# Side-chain swaps in a minibinder against MinC

The target is the probable septum site-determining protein MinC from Listeriaceae.

Target sequence: MKKNVQIKGTKDGISIFLSDKASISELQQELTQLLADQKQNPYSGEKLEVQVQIGNRLFSEEEELEISTIIHENSQMEISAFYSNVMSKDEAKKWKENDQIFSMATIIRSGQVVQVPGDFLLIGDVNPGGQIRSNGNVFVLGNIKGIIHAGFEGNENAVVAGKFLYPSQVRIADKVYGFDSEDYKEVTETDLFSAFVNDAGEIVIDGIHKIRKIRPEISNFQGGR

Starting binder, 63 residues: SIEALLERIREGKRMLYAILLEYFWGDGVSQEDRQELKDEAVEILFEIARLGAQVAAEIARRQ

Computed backbone of the complex, before any changes:
Amino acid sequence: MKKNVQIKGTKDGISIFLSDKASISELQQELTQLLADQKQNPYSGEKLEVQVQIGNRLFSEEEELEISTIIHENSQMEISAFYSNVMSKDEAKKWKENDQIFSMATIIRSGQVVQVPGDFLLIGDVNPGGQIRSNGNVFVLGNIKGIIHAGFEGNENAVVAGKFLYPSQVRIADKVYGFDSEDYKEVTETDLFSAFVNDAGEIVIDGIHKIRKIRPEISNFQGGR
Amino acid sequence: SIEALLERIREGKRMLYAILLEYFWGDGVSQEDRQELKDEAVEILFEIARLGAQVAAEIARRQ
Repeated sequence: MKKNVQIKGTKDGISIFLSDKASISELQQELTQLLADQKQNPYSGEKLEVQVQIGNRLFSEEEELEISTIIHENSQMEISAFYSNVMSKDEAKKWKENDQIFSMATIIRSGQVVQVPGDFLLIGDVNPGGQIRSNGNVFVLGNIKGIIHAGFEGNENAVVAGKFLYPSQVRIADKVYGFDSEDYKEVTETDLFSAFVNDAGEIVIDGIHKIRKIRPEISNFQGGR
Repeated sequence: SIEALLERIREGKRMLYAILLEYFWGDGVSQEDRQELKDEAVEILFEIARLGAQVAAEIARRQ
């Protein structure tokens, strides 16, 4: 029997981990069973704040309410936060209309593909075999060793910014740029680059300050408005 | 109120954009400064998530 629901204590408090590989129905059933078995545990009888970690998926409002109801009905716990590694298309549209950016703090590992409908800020690394897909720009505060696909649905004006290391690949709209070993010979840990499509329709990799001249709107993003 | 929470979320996202701009295009930004900017961005992201959960909880309480 798989364990799709776990309660773990950390130095920051108690967290409930819900596997992103299980169906909501499986999670509900296992969460109910776990909390019933936990009624004799040290956490019963006290009001506790918990964080719910849902991994690389999203819950609808109804699904969040269902999970919250199970936790509230079967424990004294109070949910302080739901943490997801991804954001829905609808949330991204609403946040873009409110001048917002999609953000995550994670490592994107081999075999993982994260797709977002708008501009994306990753605080973390993209390992070999990991991939980001975004309909807008992609900004990475960390090491890029995987595939970054900006403008995924055809926006050739999309930009990728970050530290490109071996064996990264950049895609913008339908264009692909694969770095060869010569491209990395002079890269240092402090080097930041941008990738963008030039007037000839080719992806260009250049120093991070160049893109502000070519795409001045990238520094005029109205997220603070 | 829900509107107040949403405005705090918007403020957090504006701060994330400010950090992004400083990280990539700030004048005289050292590698140590970039690490501090990353740490700040993580803290703001967690606060945005916390505020989002408060919005969800407030919506549920009103039903």

All structures here are computer models, and every effect on binding is predicted from them rather than measured.

## 1. F24V

The starting binder is our first reference, and F24V replaces a phenylalanine in its helix 1 with valine. Against the target, the variant is predicted to perform far worse than the reference.

Binder Phe24 lies in a hydrophobic patch formed by target Phe139, Leu141, Ala161, Gly162, Leu192 and Ile208. With valine, the binder cannot be placed reliably. Valine is also hydrophobic, but is probably too short to fill the space the ring occupies. Phe24 stays.

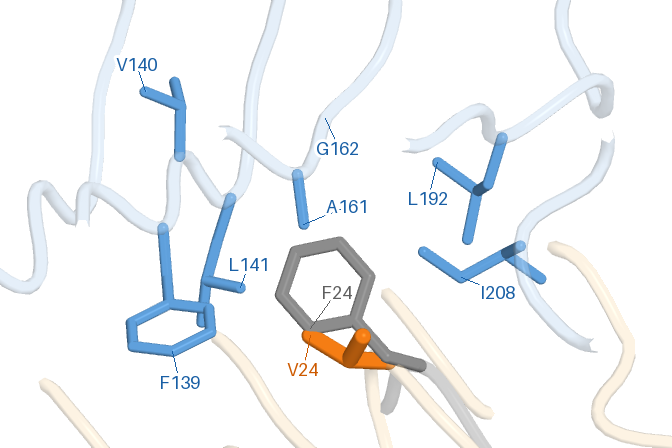
The F24V variant laid onto the reference pose, with the old side chain in gray, the new one in orange, and target residues including Phe139, Leu141, Leu192 and Ile208 in blue. Throughout, dashed lines are the polar contacts of just the one model drawn; the text goes by what most predictions agree on, which may be fewer bonds.

## 2. Y23I

This step changes the neighboring tyrosine of helix 1 to isoleucine. Carrying Y23I, the binder forms a predicted interaction with the target that is far weaker than that of the reference.

Binder Tyr23 rests against target Leu141 and Leu192, which also border binder Phe24. The variant has no dependable binding arrangement to inspect. A plausible reading is that a short, branched side chain cannot reproduce the reach and shape of tyrosine. The swap is dropped.

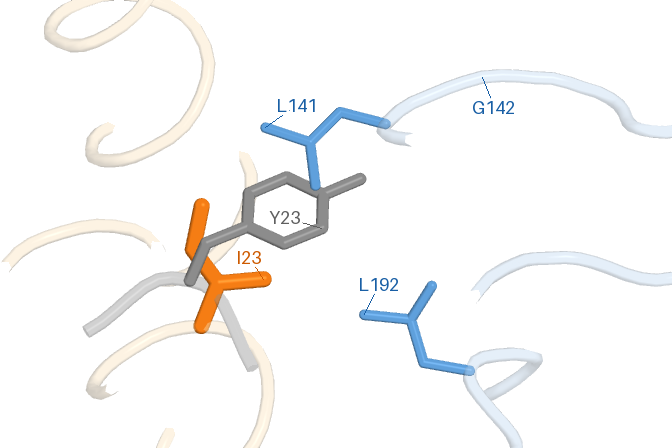
The Y23I swap beside target Leu141, Gly142 and Leu192.

## 3. W25D

W25D exchanges a bulky tryptophan in helix 1 for a small, negatively charged aspartate. Against the reference, the variant roughly ties on predicted affinity.

Binder Trp25 hydrogen-bonds to the backbone of target Ile208 and lies against Ile208, Ile211, Arg212 and Ile218. With Asp25, the binder moves. The new residue contacts target Lys210, Ile211 and Arg212, makes hydrogen bonds involving backbone atoms along that stretch, and forms a salt bridge with Arg212.

Elsewhere, binder Lys13 and Leu16 reach target Ile101 and Leu121, respectively, and binder Tyr17 hydrogen-bonds to target Asp119. In exchange, binder Phe24 loses target Ile208, and binder Leu45 loses target Ala105. Gains and losses appear to cancel, so the reference keeps Trp25.

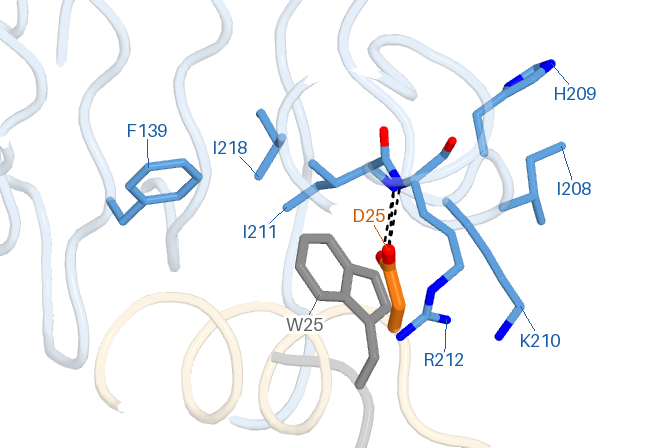
The W25D swap with target residues including Ile208, Lys210, Ile211, Arg212 and Ile218.

## 4. Y23K

Y23K puts a flexible, positively charged lysine at binder position 23. The variant is expected to perform much worse against the target than the reference does.

No trustworthy pose emerges once the tyrosine is taken from target Leu141 and Leu192. Lysine has length, but lacks a flat ring, and leucines offer nothing to offset the cost of pulling its charge out of water. Either could contribute. Tyr23 is retained.

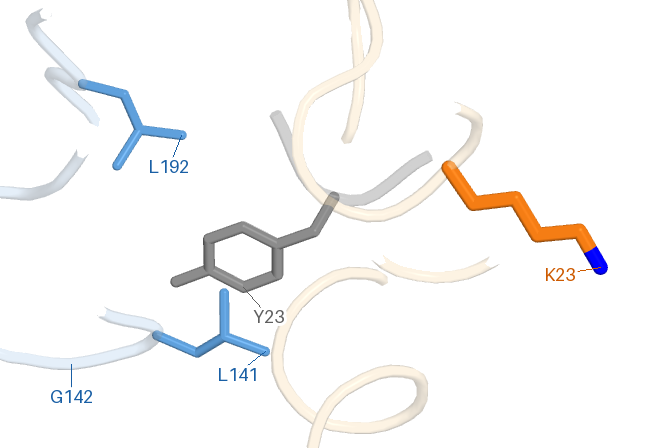
The Y23K variant overlaid on the reference pose, with target Leu141, Gly142 and Leu192.

## 5. A49W

Here an alanine in helix 2 becomes tryptophan. Carrying A49W, the binder has a far weaker modelled interaction with the target than the reference has.

Binder Ala49 makes no consistent contact with the target, and the variant cannot be positioned with confidence, so contacts do not explain the loss. The large ring may crowd the interface or disturb the binder's own helices. A position without contacts is not necessarily free space, and Ala49 stays.

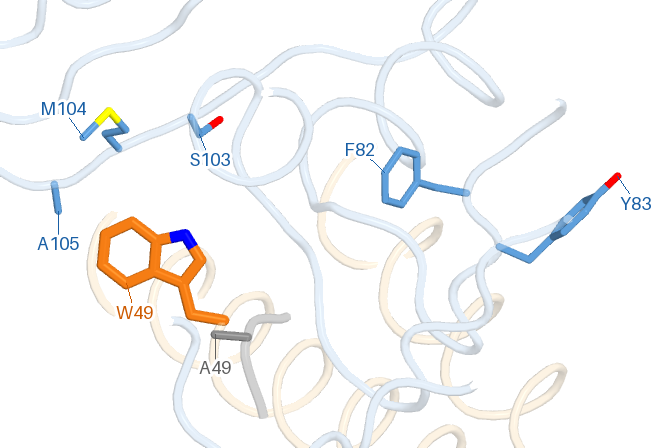
The A49W swap with target Phe82, Tyr83, Ser103, Met104 and Ala105.

## 6. R34L

R34L replaces an arginine in helix 2 with leucine. Against the reference, the variant loses heavily on predicted affinity.

Binder Arg34 leans on target Leu192. Leucine might seem a natural partner for that residue, yet the binder shifts and its Leu34 finds no lasting contact. Arginine carries a long hydrocarbon stem below its charged tip, and that reach may be what this position needs. The swap is not kept.

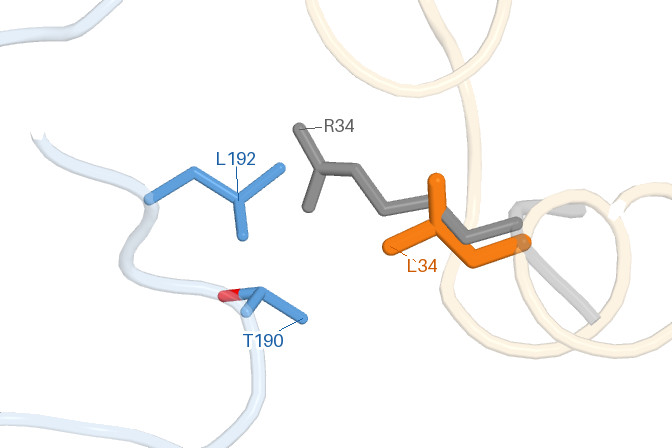
The R34L swap near target Thr190 and Leu192.

## 7. Y17A

Y17A trims a tyrosine in helix 1 to alanine. Against the target, the variant is predicted to perform about on par with the reference.

Binder Tyr17 touches target Phe221. After the pose adjusts, Ala17 still does, and binder Leu20 now meets the same target ring. This repacking may make up for the missing bulk. With no clear gain, Tyr17 remains.

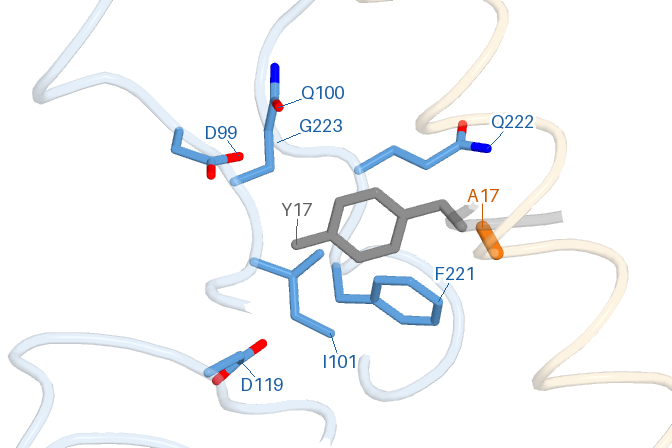
The Y17A swap with target residues including Ile101, Asp119 and Phe221.

## 8. R14T

This step turns an arginine in helix 1 into threonine. With R14T, the binder's computed interaction with the target is far weaker than that of the reference.

Binder Arg14 lies against target Gly224, near the end of the target chain, and the variant yields no reliable pose. That modest contact hardly accounts for so large a loss. Arginine's length, charge or compatibility with a helix could matter, but the step does not separate them. Arg14 stays.

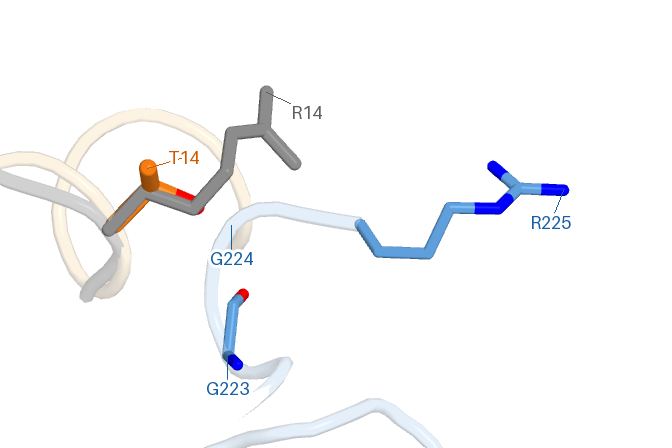
The R14T variant placed on the reference pose, with target Gly223, Gly224 and Arg225.

## 9. Y23F

Y23F removes only the hydroxyl group from binder Tyr23. Against the reference, the variant loses by a wide margin on predicted affinity.

Phenylalanine keeps a ring that could cover target Leu141 and Leu192, yet the binder's placement becomes uncertain. This suggests that the hydroxyl matters, although Tyr23 shows no hydrogen bond to the target and the contacts leave the reason open. Even a conservative swap can be costly, and this one is discarded.

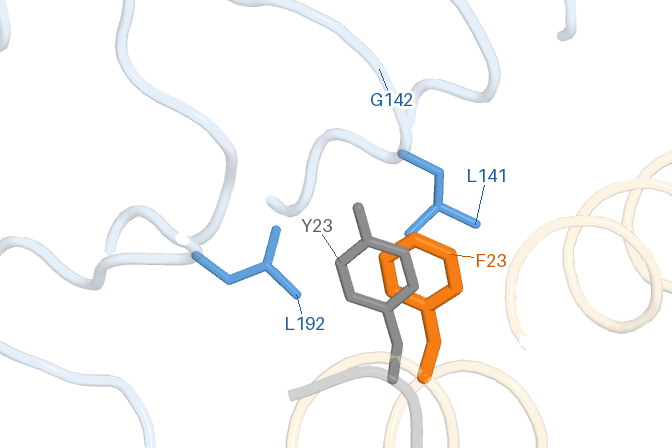
The Y23F swap next to target Leu141, Gly142 and Leu192.

## 10. A53H

A53H introduces histidine in place of an alanine in helix 2. The variant is predicted to perform worse against the target than the reference.

Neither residue at binder position 53 holds a steady contact with the target, so the cause is not evident at the interface. Alanine strongly favors helices, and replacing it may make helix 2 less stable. The reference is unchanged.

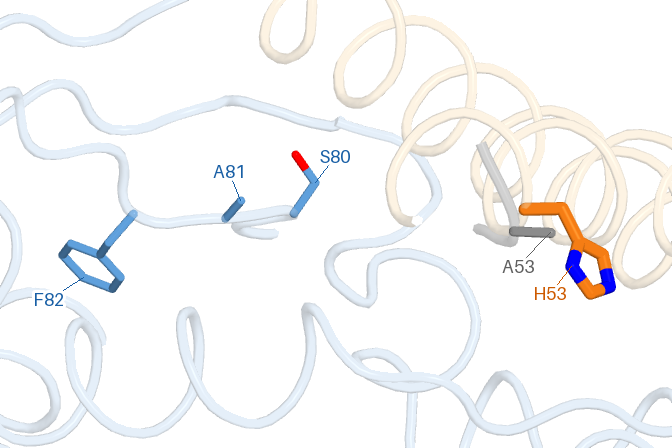
The A53H swap with target Ser80, Ala81 and Phe82.

## 11. R14H

Binder Arg14 now becomes histidine. Carrying R14H, the binder is expected to interact with the target far more weakly than the reference does.

As with threonine, no convincing pose replaces the one in which arginine meets target Gly224. Both substitutes are shorter than arginine, less favorable in a helix, and mostly or wholly uncharged at neutral pH. Any of these shared differences could be responsible. Arg14 is kept.

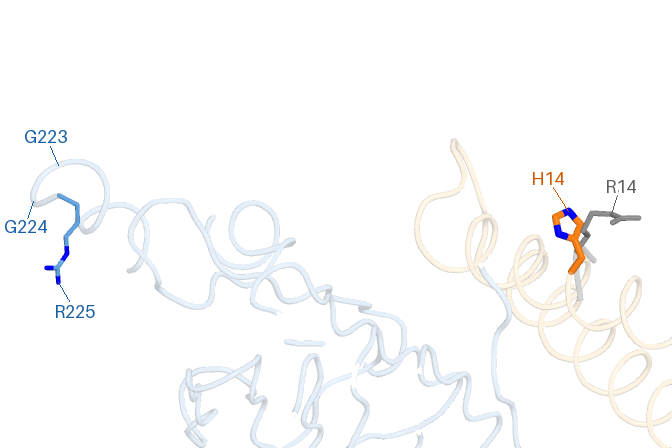
The R14H swap beside target Gly223, Gly224 and Arg225.

## 12. A53I

A53I places a hydrophobic isoleucine at binder position 53. Against the reference, the variant loses on computed affinity.

Again, neither the old nor the new side chain engages the target consistently. Since a polar and a nonpolar replacement both fall short, alanine's small size or helix preference is a likelier explanation than polarity. Ala53 stays.

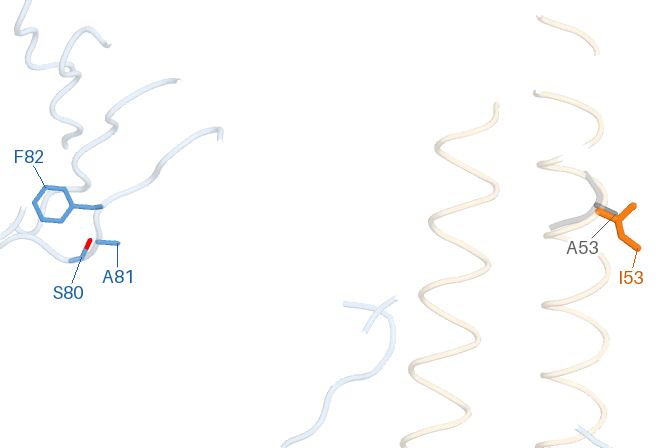
The A53I swap with target Ser80, Ala81 and Phe82.

## 13. L20I

L20I replaces a leucine in helix 1 with its isomer, isoleucine. Against the target, the variant is predicted to perform far better than the reference.

Binder residue 20 sits against target Leu121 and Phe139 both before and after, but the binder settles differently. Its Lys13 now touches target Asp99 and Ile101, and its Tyr17 hydrogen-bonds to target Asp119, while its Leu45 loses target Ala105.

Isoleucine branches closer to the backbone than leucine does. That shape may seat helix 1 better on the target's strands and bring other residues within reach of partners. The L20I variant becomes the reference.

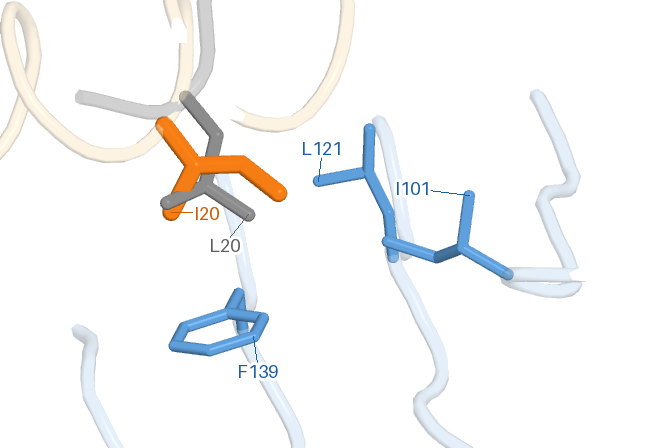
The L20I swap with target Ile101, Leu121 and Phe139.

## 14. Y23M

On the new reference, binder Tyr23 becomes methionine. Carrying Y23M, the binder forms a far weaker predicted interaction with the target than the reference does.

Tyrosine spans target Leu141 and Leu192, whereas methionine retains only Leu141. The binder also moves, separating its Ala41 from target Ile123. Together with isoleucine, lysine and phenylalanine, this suggests that the site needs the whole tyrosine, ring and hydroxyl together. Tyr23 remains.

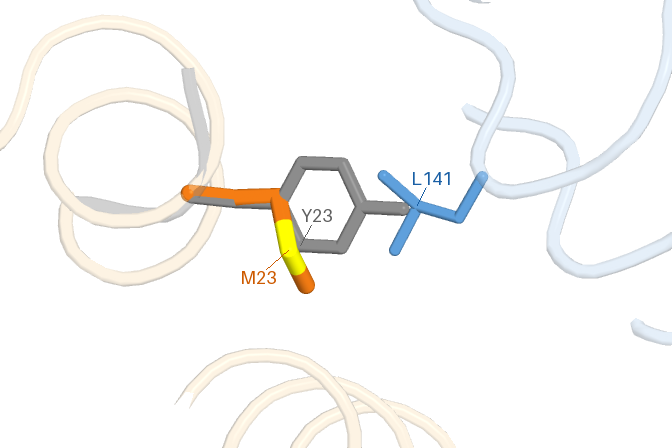
The Y23M swap near target Leu141, with the reference binder laid onto the variant's pose.

## 15. L45T

L45T exchanges a leucine in helix 2 for the smaller, polar threonine. Against the reference, the variant wins on predicted affinity.

Binder Leu45 rests on Ser103 and Met104 in a target strand. Thr45 preserves both contacts and adds a hydrogen bond to Ser103, while binder Val42 gains contact with target Ala105. Threonine probably suits this partly polar surface because it offers a hydroxyl for bonding alongside a methyl group for packing. The reference is now L20I/L45T.

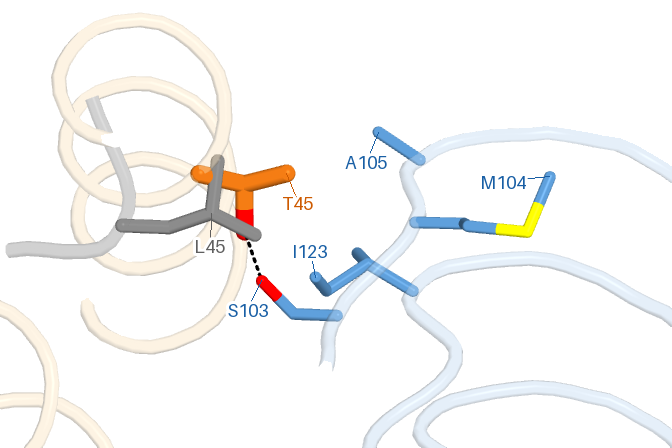
The L45T swap with target Ser103, Met104, Ala105 and Ile123.

## 16. L21A

L21A shortens a leucine in helix 1 to alanine. Against the target, the variant is expected to perform about as well as the reference.

Binder Leu21 touches target Ser219 in the starting design, but has no regular partner in the current reference. In the variant, binder Ala21 and Tyr17 both meet target Phe221, and binder Trp25 meets target Ser219. Added contacts do not necessarily improve predicted binding, and the swap is not carried forward.

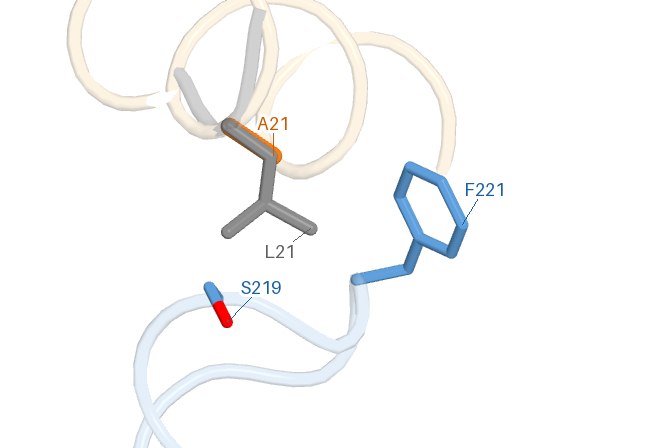
The L21A swap near target Ser219 and Phe221, with the reference binder laid onto the variant's pose.

## The resulting design

The best design overall is L20I/L45T. It is predicted to bind far better than the starting binder, and its interface is modelled with confidence.

Final sequence: SIEALLERIREGKRMLYAIILEYFWGDGVSQEDRQELKDEAVEITFEIARLGAQVAAEIARRQ

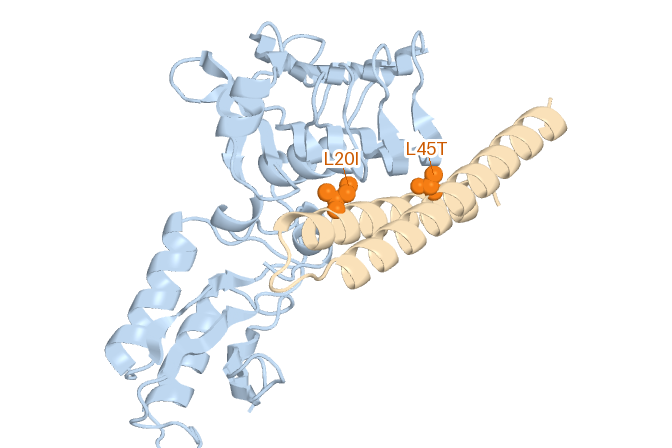
The whole final complex, with the target in pale blue, the binder in pale orange and the L20I/L45T side chains as orange spheres.

## What MinC wants from a binder

The predictions favor a closely fitted hydrophobic center on binder helix 1. Position 24 does far better with phenylalanine than valine in the patch around target Phe139, Leu141 and Ile208. Position 23 favors tyrosine over every replacement tried, against target Leu141 and Leu192. Position 20 prefers isoleucine to leucine against target Leu121 and Phe139.

Around this center, binder Leu16 touches target Leu121, and binder Lys13 hydrogen-bonds to the backbone of target Ile101. Binder Tyr17 hydrogen-bonds to target Asp119 and the Asn98 backbone, while binder Trp25 lies against target Phe139 and Ile208. Binder positions 17, 21 and 25 each tolerate a very different side chain, although 17 and 25 are tested only in the starting design.

On helix 2, the predictions favor threonine at position 45, hydrogen-bonded to target Ser103, and the long arginine at 34, beside target Leu192. Between them, binder Lys38, Ala41 and Val42 cover target Ile123, though no swap tests their preferences.

The predictions argue against shrinking binder Phe24, replacing Tyr23, exchanging Arg14 or Arg34 for shorter side chains, and adding bulk at Ala49 or Ala53. They favor keeping the aromatic center intact while refining side-chain shape and hydrogen bonding where the binder already meets the target.